Scientist: The target is the cryptic POLO box 1 domain of the kinase PLK4 from Nematostella vectensis, and the binder is an antibody Fv.

Target sequence: SLGELTEPLNAERLRPIRQKTRNAVVSITDEAEVCLEFLQQKGGQSIVTEVIRIASNGMKISVYQPSEAEKVLGSEPPLPPSAGNGSYLFPSLPSKYWKKYKYAAKFVQLVRKL

Starting binder: VH: QVQLVQSGAEVKKPGASVKVSCKASGYTFTNFYIHWVRQAPGQGLEWIGYIRPRRGRTYYNQKFKNRVTMTRDTSTSTAYMELSRLRSEDTAVYYCARETLTPEMSQLILDIWGQGTTLTVSS VL: DIQMTQSPSSLSASVGDRVTITCKASQSVTNEFGNYLNWYQQKPGKAPKLLIYAASNLQSGVPSRFSGSGSGTDFTLTISPVQAEDFATYYCQQNLNGIYTFGAGTKLELK

Predicted complex (target, then binder):
Amino acid sequence: SLGELTEPLNAERLRPIRQKTRNAVVSITDEAEVCLEFLQQKGGQSIVTEVIRIASNGMKISVYQPSEAEKVLGSEPPLPPSAGNGSYLFPSLPSKYWKKYKYAAKFVQLVRKL
Amino acid sequence: QVQLVQSGAEVKKPGASVKVSCKASGYTFTNFYIHWVRQAPGQGLEWIGYIRPRRGRTYYNQKFKNRVTMTRDTSTSTAYMELSRLRSEDTAVYYCARETLTPEMSQLILDIWGQGTTLTVSS
Amino acid sequence: DIQMTQSPSSLSASVGDRVTITCKASQSVTNEFGNYLNWYQQKPGKAPKLLIYAASNLQSGVPSRFSGSGSGTDFTLTISPVQAEDFATYYCQQNLNGIYTFGAGTKLELK
């Protein structure tokens, strides 16, 4: 748990990057958003089951399950569906997402040192 | 089922331009980058650059930056590469290829290639 | 820019032989996320086909007689035993930082 995170992450001006970790793909997009794509293996393919998309200033967080057309792992994070998205502001982020947000914040700090 | 199909062979004179097309099918076009790679007769592979179809953003090898333009049409799932001010040295087979991440490793690969488009530049 | 040097430029082999092709990068293509080094096979008149990704992983459908190894700047592709369908040109390719560089290729010919 990360009860000490007092400021939102900031990915502004970072170059785009896309890296697979053990169970997720972590990206910084052209718009400097930070995306976590959580994976499941099905039939030899990686399928994206959940996306957490964080605005470049760290304040707005979107959580969604990709549509069928978007779930096959590719070069871009899946686009959100038209409905069923969670949308949160940093101070109101549900605790079930804190660990994932903290991971994204650490990734941003790592990328900034490169 | 997943494939990239390129336009046919071209014969051009020096100074002209060529526009090669690459039509994608069997997958969500806007979710995968398209790269262009060429191969002169008897020579190796040379990377030209890529386009990100979702927003049309491009990155070009500096060697080609002033002569290449990559575009796409998302409604037809087609990528294009235009090369201008052609020279005899531009005679080559031009390939498009789809970029993806591997499921086991965080590495970028070119997993699907088009059949190639032969360009001949001669006077 | 990272230059990729392949050796040898060509070699002759018989069916059943063990061959090794090397690829050397001008600077490391390895970081904490892995090896940014891939191998492709190309037969005359055909598009390249991915064989090995991330230095050592076989692409789906590639026979186990192909293997890759290495890290940092030094990488190898091994074919053992060579089969008749393996006579082709082999390219290494790095893509650290999203910039792609191919080696000049190694042509494997029937002895």

Where does the antibody sit?

Colleague: It spans two kinds of target surface. One is acidic, with Asp30, Glu31, Glu70 and Glu76. The other includes a strand carrying Arg18, Gln19 and Lys20, with hydrophobic residues nearby. Numbering is sequential along each chain. The structures and binding outcomes are all predictions, with no experimental measurements behind them.

Scientist: Is binding up, down or flat after heavy-chain R52S and Q107P?

Colleague: Flat, by prediction. Heavy-chain Arg52 forms salt bridges with target Asp30 and Glu76, whereas serine only hydrogen-bonds to Glu76. Heavy-chain Pro107 rests against target Arg18, where glutamine had no lasting contact. The effects may offset each other. The starting design remains the parent sequence.

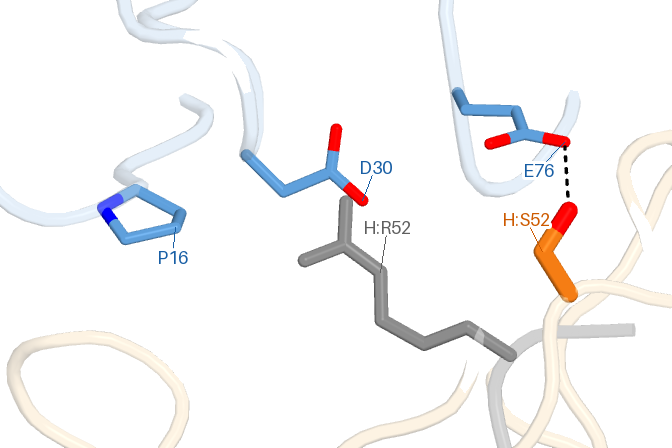
Heavy-chain R52S with target Pro16, Asp30 and Glu76, showing the old side chain in gray, the new in orange and target residues in blue. Only one of the repeated predictions is pictured each time, with dashes for its possible hydrogen bonds; a bond that most other predictions lack is treated as absent in the text.

Scientist: Does heavy-chain E104K strengthen binding?

Colleague: Yes, predicted binding strengthens, and the edit is kept. Either side chain only grazes target Lys20, so direct contact explains little. Elsewhere, heavy-chain Thr100 gains a hydrogen bond to the target's Leu73 backbone and light-chain Phe33 meets target Leu110, although heavy-chain Ser106 loses a hydrogen bond. The loops may settle differently.

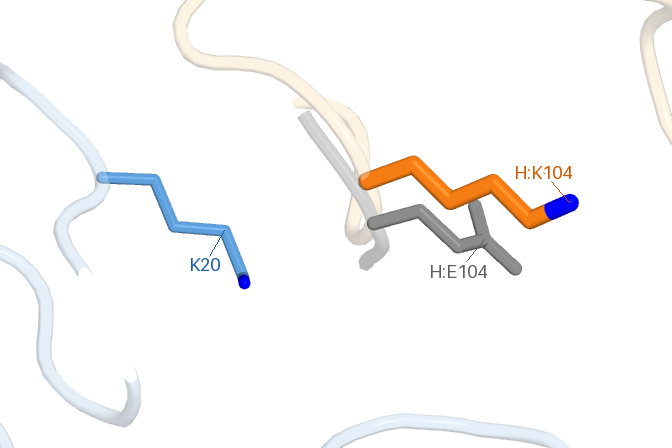
Heavy-chain E104K with target Lys20.

Scientist: What would you expect from heavy-chain M105E with light-chain N97R?

Colleague: Probably stronger binding, so both join the parent sequence. Heavy-chain Met105 brushed target Lys20, while the glutamate has no stable partner. Light-chain Arg97 just reaches target Arg15, and heavy-chain Ser106 regains its hydrogen bond to the target's Lys20 backbone. These small shifts don't clearly explain the gain, and neither edit can be credited alone.

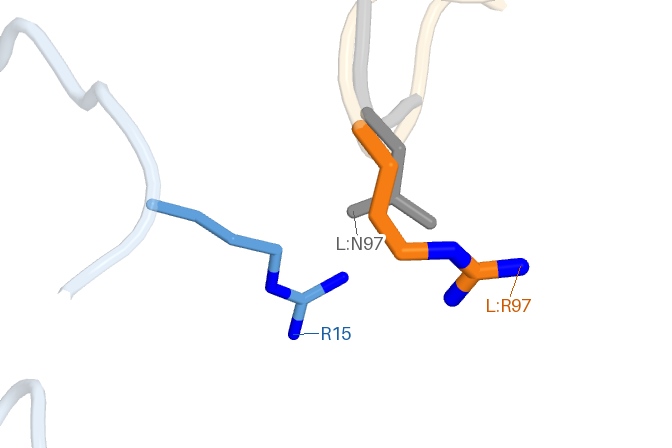
Light-chain N97R with target Arg15.

Scientist: Should heavy-chain R54W count as a gain-of-binding variant?

Colleague: No, it is predicted to lose binding heavily and is dropped. Heavy-chain Arg54 pairs with target Glu70, lies against Glu76 and Leu79, and hydrogen-bonds to the Pro77 backbone. Bulky, neutral tryptophan cannot supply that salt bridge, which may explain the loss, though its placement is too uncertain to describe.

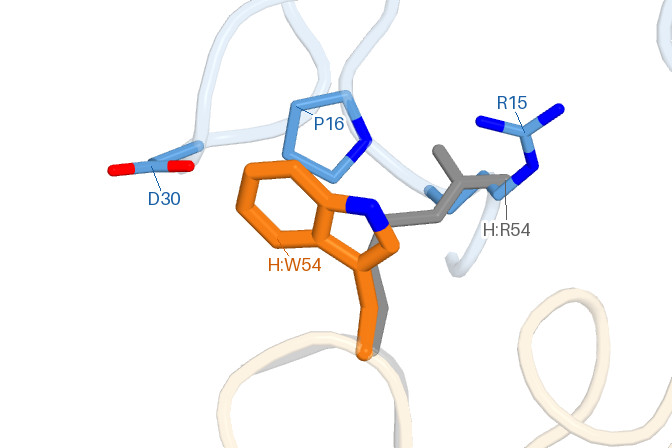
Heavy-chain R54W with target Arg15, Pro16 and Asp30, the old binder laid onto the new pose.

Scientist: Is heavy-chain R52S on its own bad news for binding?

Colleague: Yes, modelled binding suffers greatly, so arginine stays. In this parent sequence it packs against target Asp30 and forms a salt bridge there. The variant has no reliable structure, but short, uncharged serine presumably cannot replace that interaction.

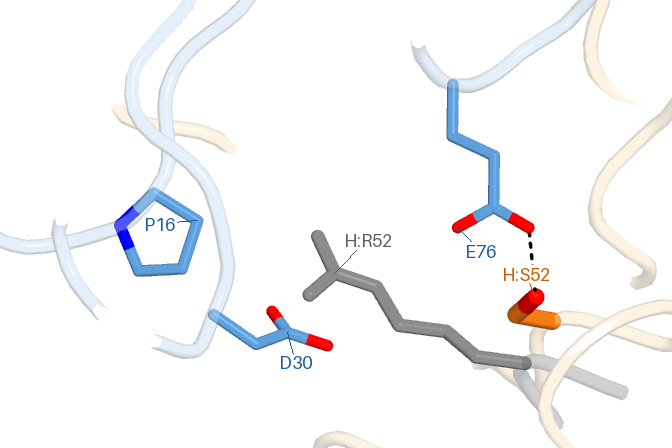
Heavy-chain R52S with target Pro16, Asp30 and Glu76.

Scientist: Up, down or flat after heavy-chain P103D?

Colleague: Up in the prediction, and it is carried forward. Aspartate keeps proline's backbone hydrogen bond to target Lys20 and adds a hydrogen bond to target Ser46. A polar, negative side chain plausibly suits the lysine's surroundings, and removing proline may also relax this loop, CDR-H3.

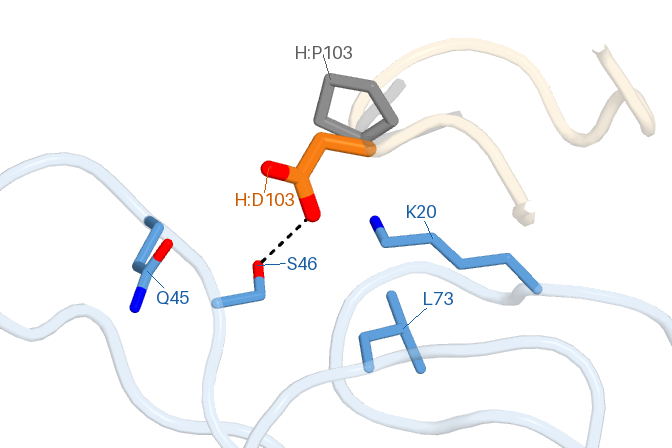
Heavy-chain P103D with target Lys20, Gln45, Ser46 and Leu73.

Scientist: Does heavy-chain R52S with E99D strengthen binding?

Colleague: No, predicted binding gets weaker, and the pair is set aside. Heavy-chain Arg52 now bridges target Asp30, Glu31 and Glu76, while serine offers just a hydrogen bond to Glu76. Heavy-chain Asp99 preserves glutamate's backbone bond to target Ser75, but other CDR-H3 hydrogen bonds disappear. The missing positive charge is a likely contributor.

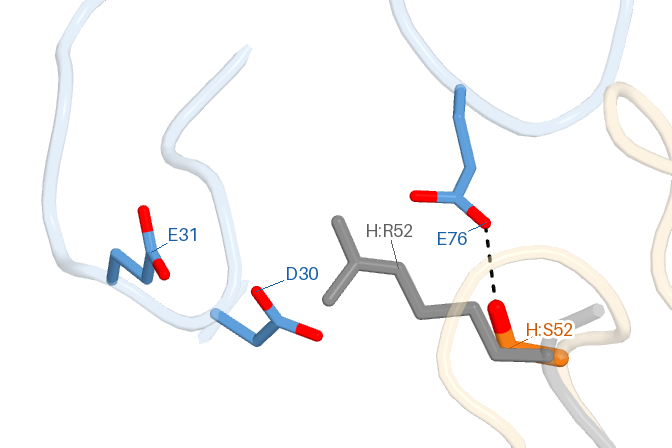
Heavy-chain R52S with target Asp30, Glu31 and Glu76.

Scientist: What would you expect heavy-chain T100V and D103S to do, if anything?

Colleague: Probably nothing, so the parent sequence stands. Valine trades threonine's hydrogen bond to the target's Leu73 backbone for packing against Val72. Serine keeps the backbone bond to target Lys20 but loses Ser46. Heavy-chain Thr28 also finds new partners in target Glu68 and Glu70, so gains may balance losses.

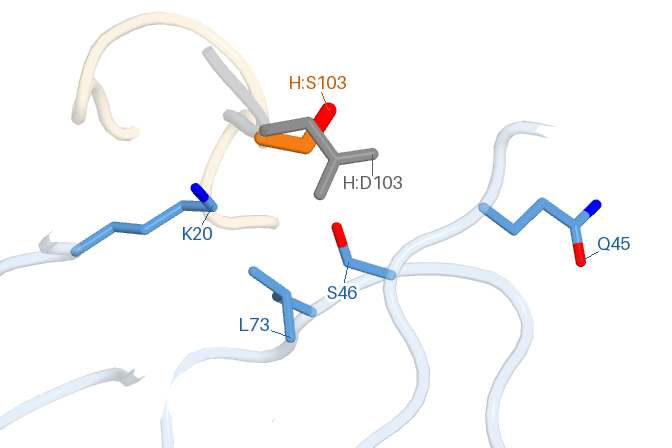
Heavy-chain D103S with target Lys20, Gln45, Ser46 and Leu73.

Scientist: Is heavy-chain T30K a gain-of-binding variant?

Colleague: No, it shows a large computed loss and is discarded. Threonine skims target Glu76, and lysine only skims Glu70, Glu76 and Leu79, forming no salt bridge. Meanwhile, heavy-chain Arg52 loses its bridge to target Glu31, and heavy-chain Arg54 its bridge to Glu76. Another long, positive side chain may disturb the arginines already there.

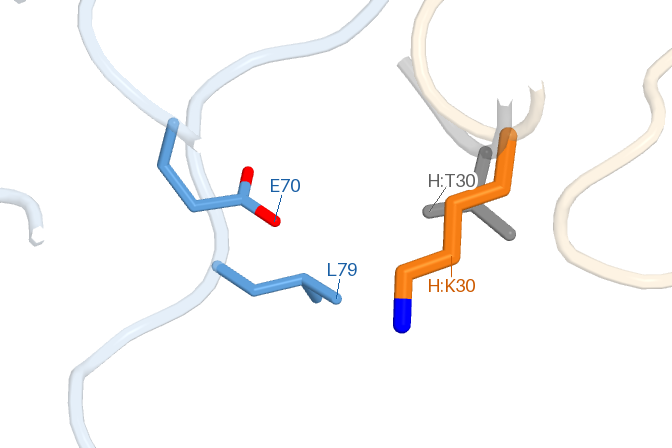
Heavy-chain T30K with target Glu70 and Leu79.

Scientist: Is heavy-chain R52S with D103V bad news?

Colleague: Yes, predicted binding suffers badly, and neither edit is kept. Serine again reduces the arginine's salt bridges to a hydrogen bond with target Glu76. Valine has only a glancing contact with target Lys20, losing aspartate's bonds to it and Ser46. Both loops give up polar contacts, though their shares of the loss are unclear.

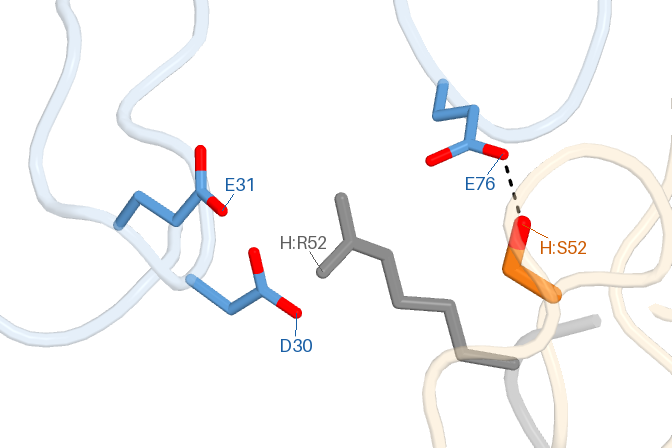
Heavy-chain R52S with target Asp30, Glu31 and Glu76.

Scientist: And heavy-chain R52S alone, on the current parent sequence: up, down or flat?

Colleague: Far down, as modelled, so it is not adopted. The bridges to target Asp30, Glu31 and Glu76 give way to that same hydrogen bond. Heavy-chain Thr28 and Asn31 also lose hydrogen bonds, suggesting that the arginine helps hold the neighbouring loop against the target.

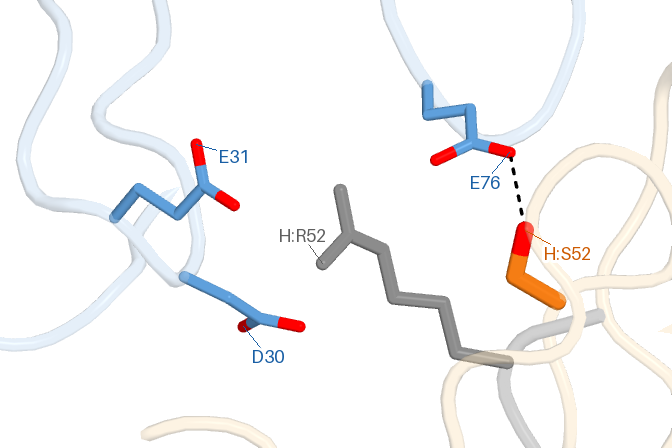
Heavy-chain R52S with target Asp30, Glu31 and Glu76.

Scientist: Does heavy-chain N31R strengthen binding?

Colleague: No, it is expected to weaken it, and asparagine stays. Heavy-chain Asn31 hydrogen-bonds to target Glu70 and pairs backbone to backbone with Ser75 and Glu76. Arginine adds a Glu70 salt bridge and packing against target Val72 and Pro78, but loses the backbone pairing with Glu76. Heavy-chain Phe32 also leaves target Leu73. The added contacts may come at the expense of the existing fit.

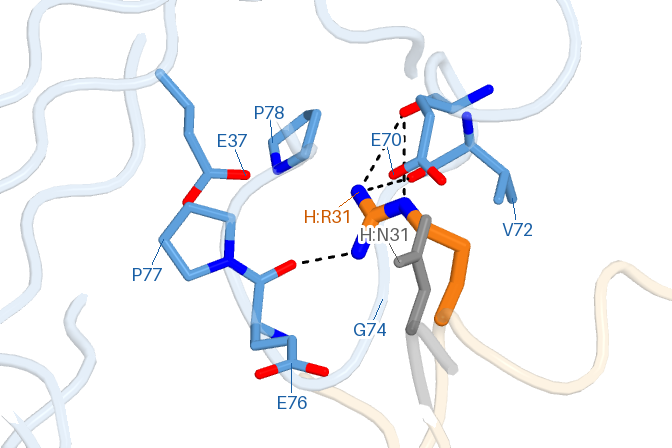
Heavy-chain N31R with target Glu37, Glu70, Val72, Gly74, Glu76, Pro77 and Pro78.

Scientist: What would you expect from heavy-chain E99Q with D103S?

Colleague: Probably weaker binding, leaving the parent sequence unchanged. The two positions keep their backbone bonds to target Ser75 and Lys20, but the bond to target Ser46 goes, as does heavy-chain Arg52's bridge to Glu31. Since D103S was tolerated in another pairing, losing the charge at heavy-chain position 99 may matter, but no variant isolates it.

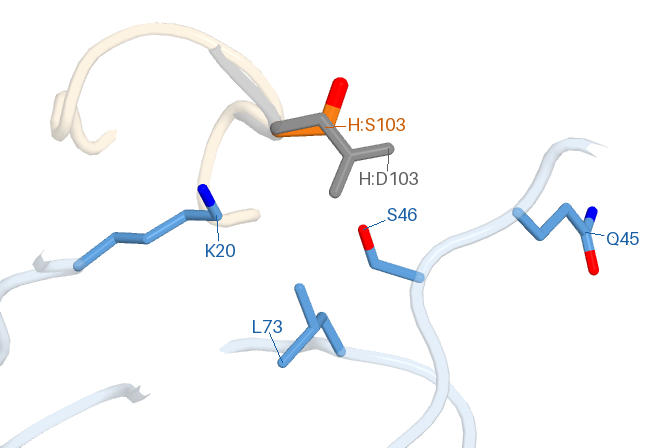
Heavy-chain D103S with target Lys20, Gln45, Ser46 and Leu73.

Scientist: Should heavy-chain R52V with R55K be considered a gain-of-binding variant?

Colleague: No, the predicted loss is large, and both are dropped. The two arginines share target Glu31, and heavy-chain Arg52 also engages Asp30 and Glu76. Valine removes a charge and lysine shortens the reach, which could undo that network. Neither new residue can be placed with confidence.

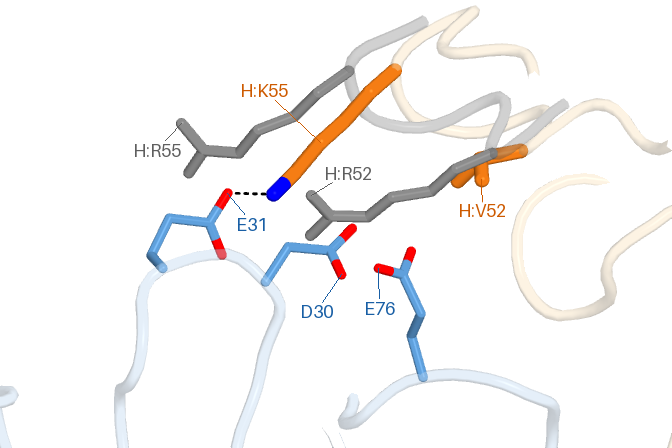
Heavy-chain R52V and R55K with target Asp30, Glu31 and Glu76.

Scientist: Is heavy-chain N31R with R55S bad news?

Colleague: No, the prediction is neutral, and the parent sequence stays. Heavy-chain Arg31 again bridges to target Glu70. Serine gives up the salt bridge to target Glu31, but heavy-chain Arg57 takes it over. Because N31R alone fared worse, removing one positive charge may make room for another.

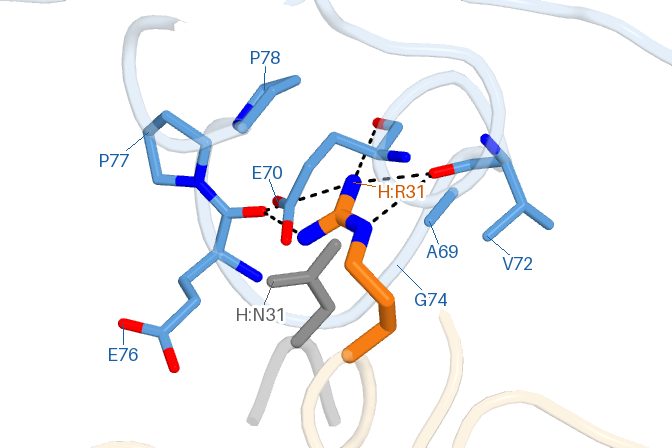
Heavy-chain N31R with target Ala69, Glu70, Val72, Gly74, Glu76, Pro77 and Pro78.

Scientist: Up, down or flat after heavy-chain E99D and Q107P?

Colleague: Up, by prediction, and both are kept. Aspartate retains the backbone bond to target Ser75, and proline lightly touches target Arg18 and Gln19, where glutamine had no steady contact. Heavy-chain Leu101 gains packing against target Lys20, heavy-chain Glu105 meets Thr21, and heavy-chain Tyr33 bonds to the Ser75 backbone, although heavy-chain Arg52 loses Glu31. Together, a shorter acid and a rigid proline may seat CDR-H3 better.

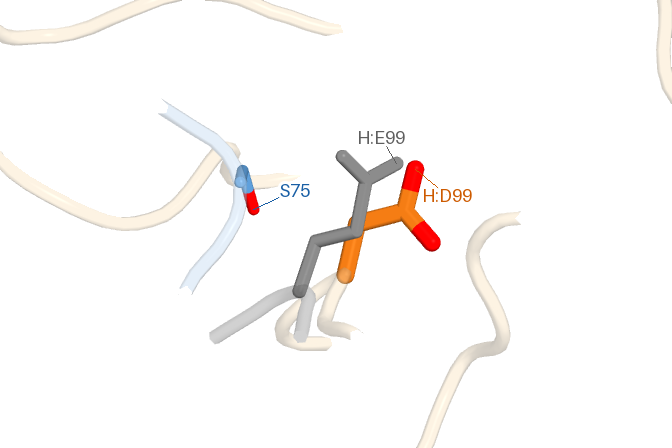
Heavy-chain E99D with target Ser75.

Scientist: Does heavy-chain R52K strengthen binding?

Colleague: No, computed binding stays about the same, so arginine remains. Lysine keeps the salt bridge to target Asp30, though not to Glu76. Compared with serine, this suggests that a long, positive side chain reaching Asp30 supplies much of what is needed.

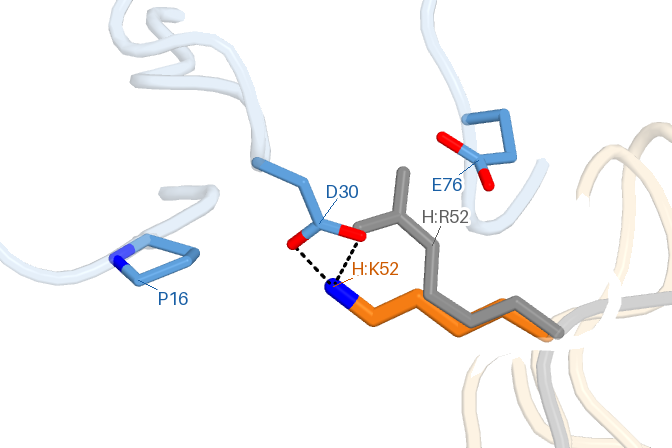
Heavy-chain R52K with target Pro16, Asp30 and Glu76.

Scientist: What would you expect heavy-chain L101V to do?

Colleague: Probably weaken binding, so leucine stays. It nestles among target Arg18, Lys20, Val25 and Leu73, and the shorter valine no longer reaches Val25. Heavy-chain Glu105 also loses a salt bridge to target Arg22. Leucine's length seems to fill this spot better.

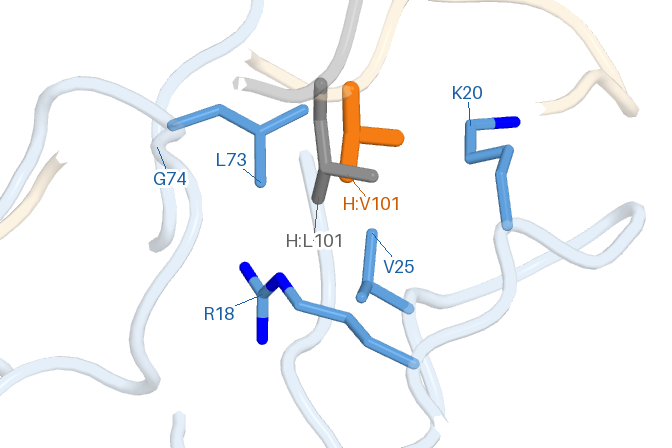
Heavy-chain L101V with target Arg18, Lys20, Val25, Leu73 and Gly74.

Scientist: Which design comes out best overall?

Colleague: The one with heavy-chain E99D, P103D, E104K, M105E and Q107P, plus light-chain N97R. It is predicted to bind far better than the start, with a confidently modelled interface.

Final binder: VH: QVQLVQSGAEVKKPGASVKVSCKASGYTFTNFYIHWVRQAPGQGLEWIGYIRPRRGRTYYNQKFKNRVTMTRDTSTSTAYMELSRLRSEDTAVYYCARDTLTDKESPLILDIWGQGTTLTVSS VL: DIQMTQSPSSLSASVGDRVTITCKASQSVTNEFGNYLNWYQQKPGKAPKLLIYAASNLQSGVPSRFSGSGSGTDFTLTISPVQAEDFATYYCQQNLRGIYTFGAGTKLELK

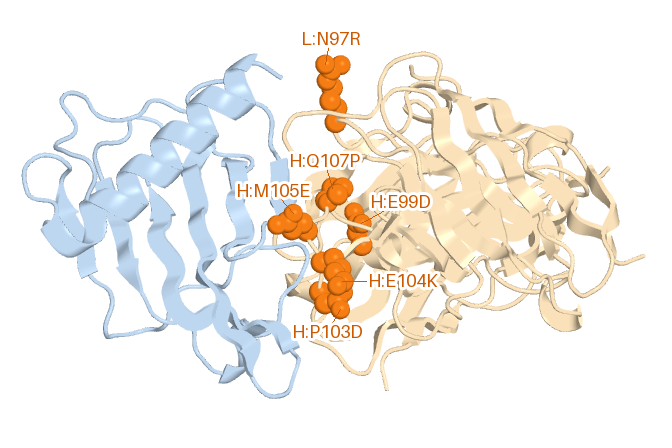
The whole final complex, with the target pale blue, the binder pale orange and side chains that differ from the start as orange spheres.

Scientist: So what does this target want from a binder?

Colleague: The predictions favor long, positive side chains facing target Asp30, Glu31, Glu70 and Glu76: arginine or lysine at heavy-chain position 52 and arginine at 54, supported by Arg55 and Arg57. Beside them, heavy-chain Asn31, Phe32 and Tyr33 hold the target loop from Leu73 to Glu76 through backbone bonds and aromatic packing.

Along the target's basic stretch, they favor heavy-chain Leu101 reaching Val25, a small polar residue such as heavy-chain Asp103 beside Lys20, and heavy-chain Glu105 facing Arg22. Heavy-chain Lys104 and the Asp99 and Pro107 pair appear to help indirectly, perhaps through loop shape. Light-chain Phe33 covers the hydrophobic patch around target Phe107, Leu110 and Val111.

They disfavor removing the charge at heavy-chain position 52, which was tolerated only alongside Q107P in the starting design. They also argue against tryptophan at heavy-chain position 54, shortening Leu101, or simply adding positive charge at 30 or 31 because the target nearby is acidic.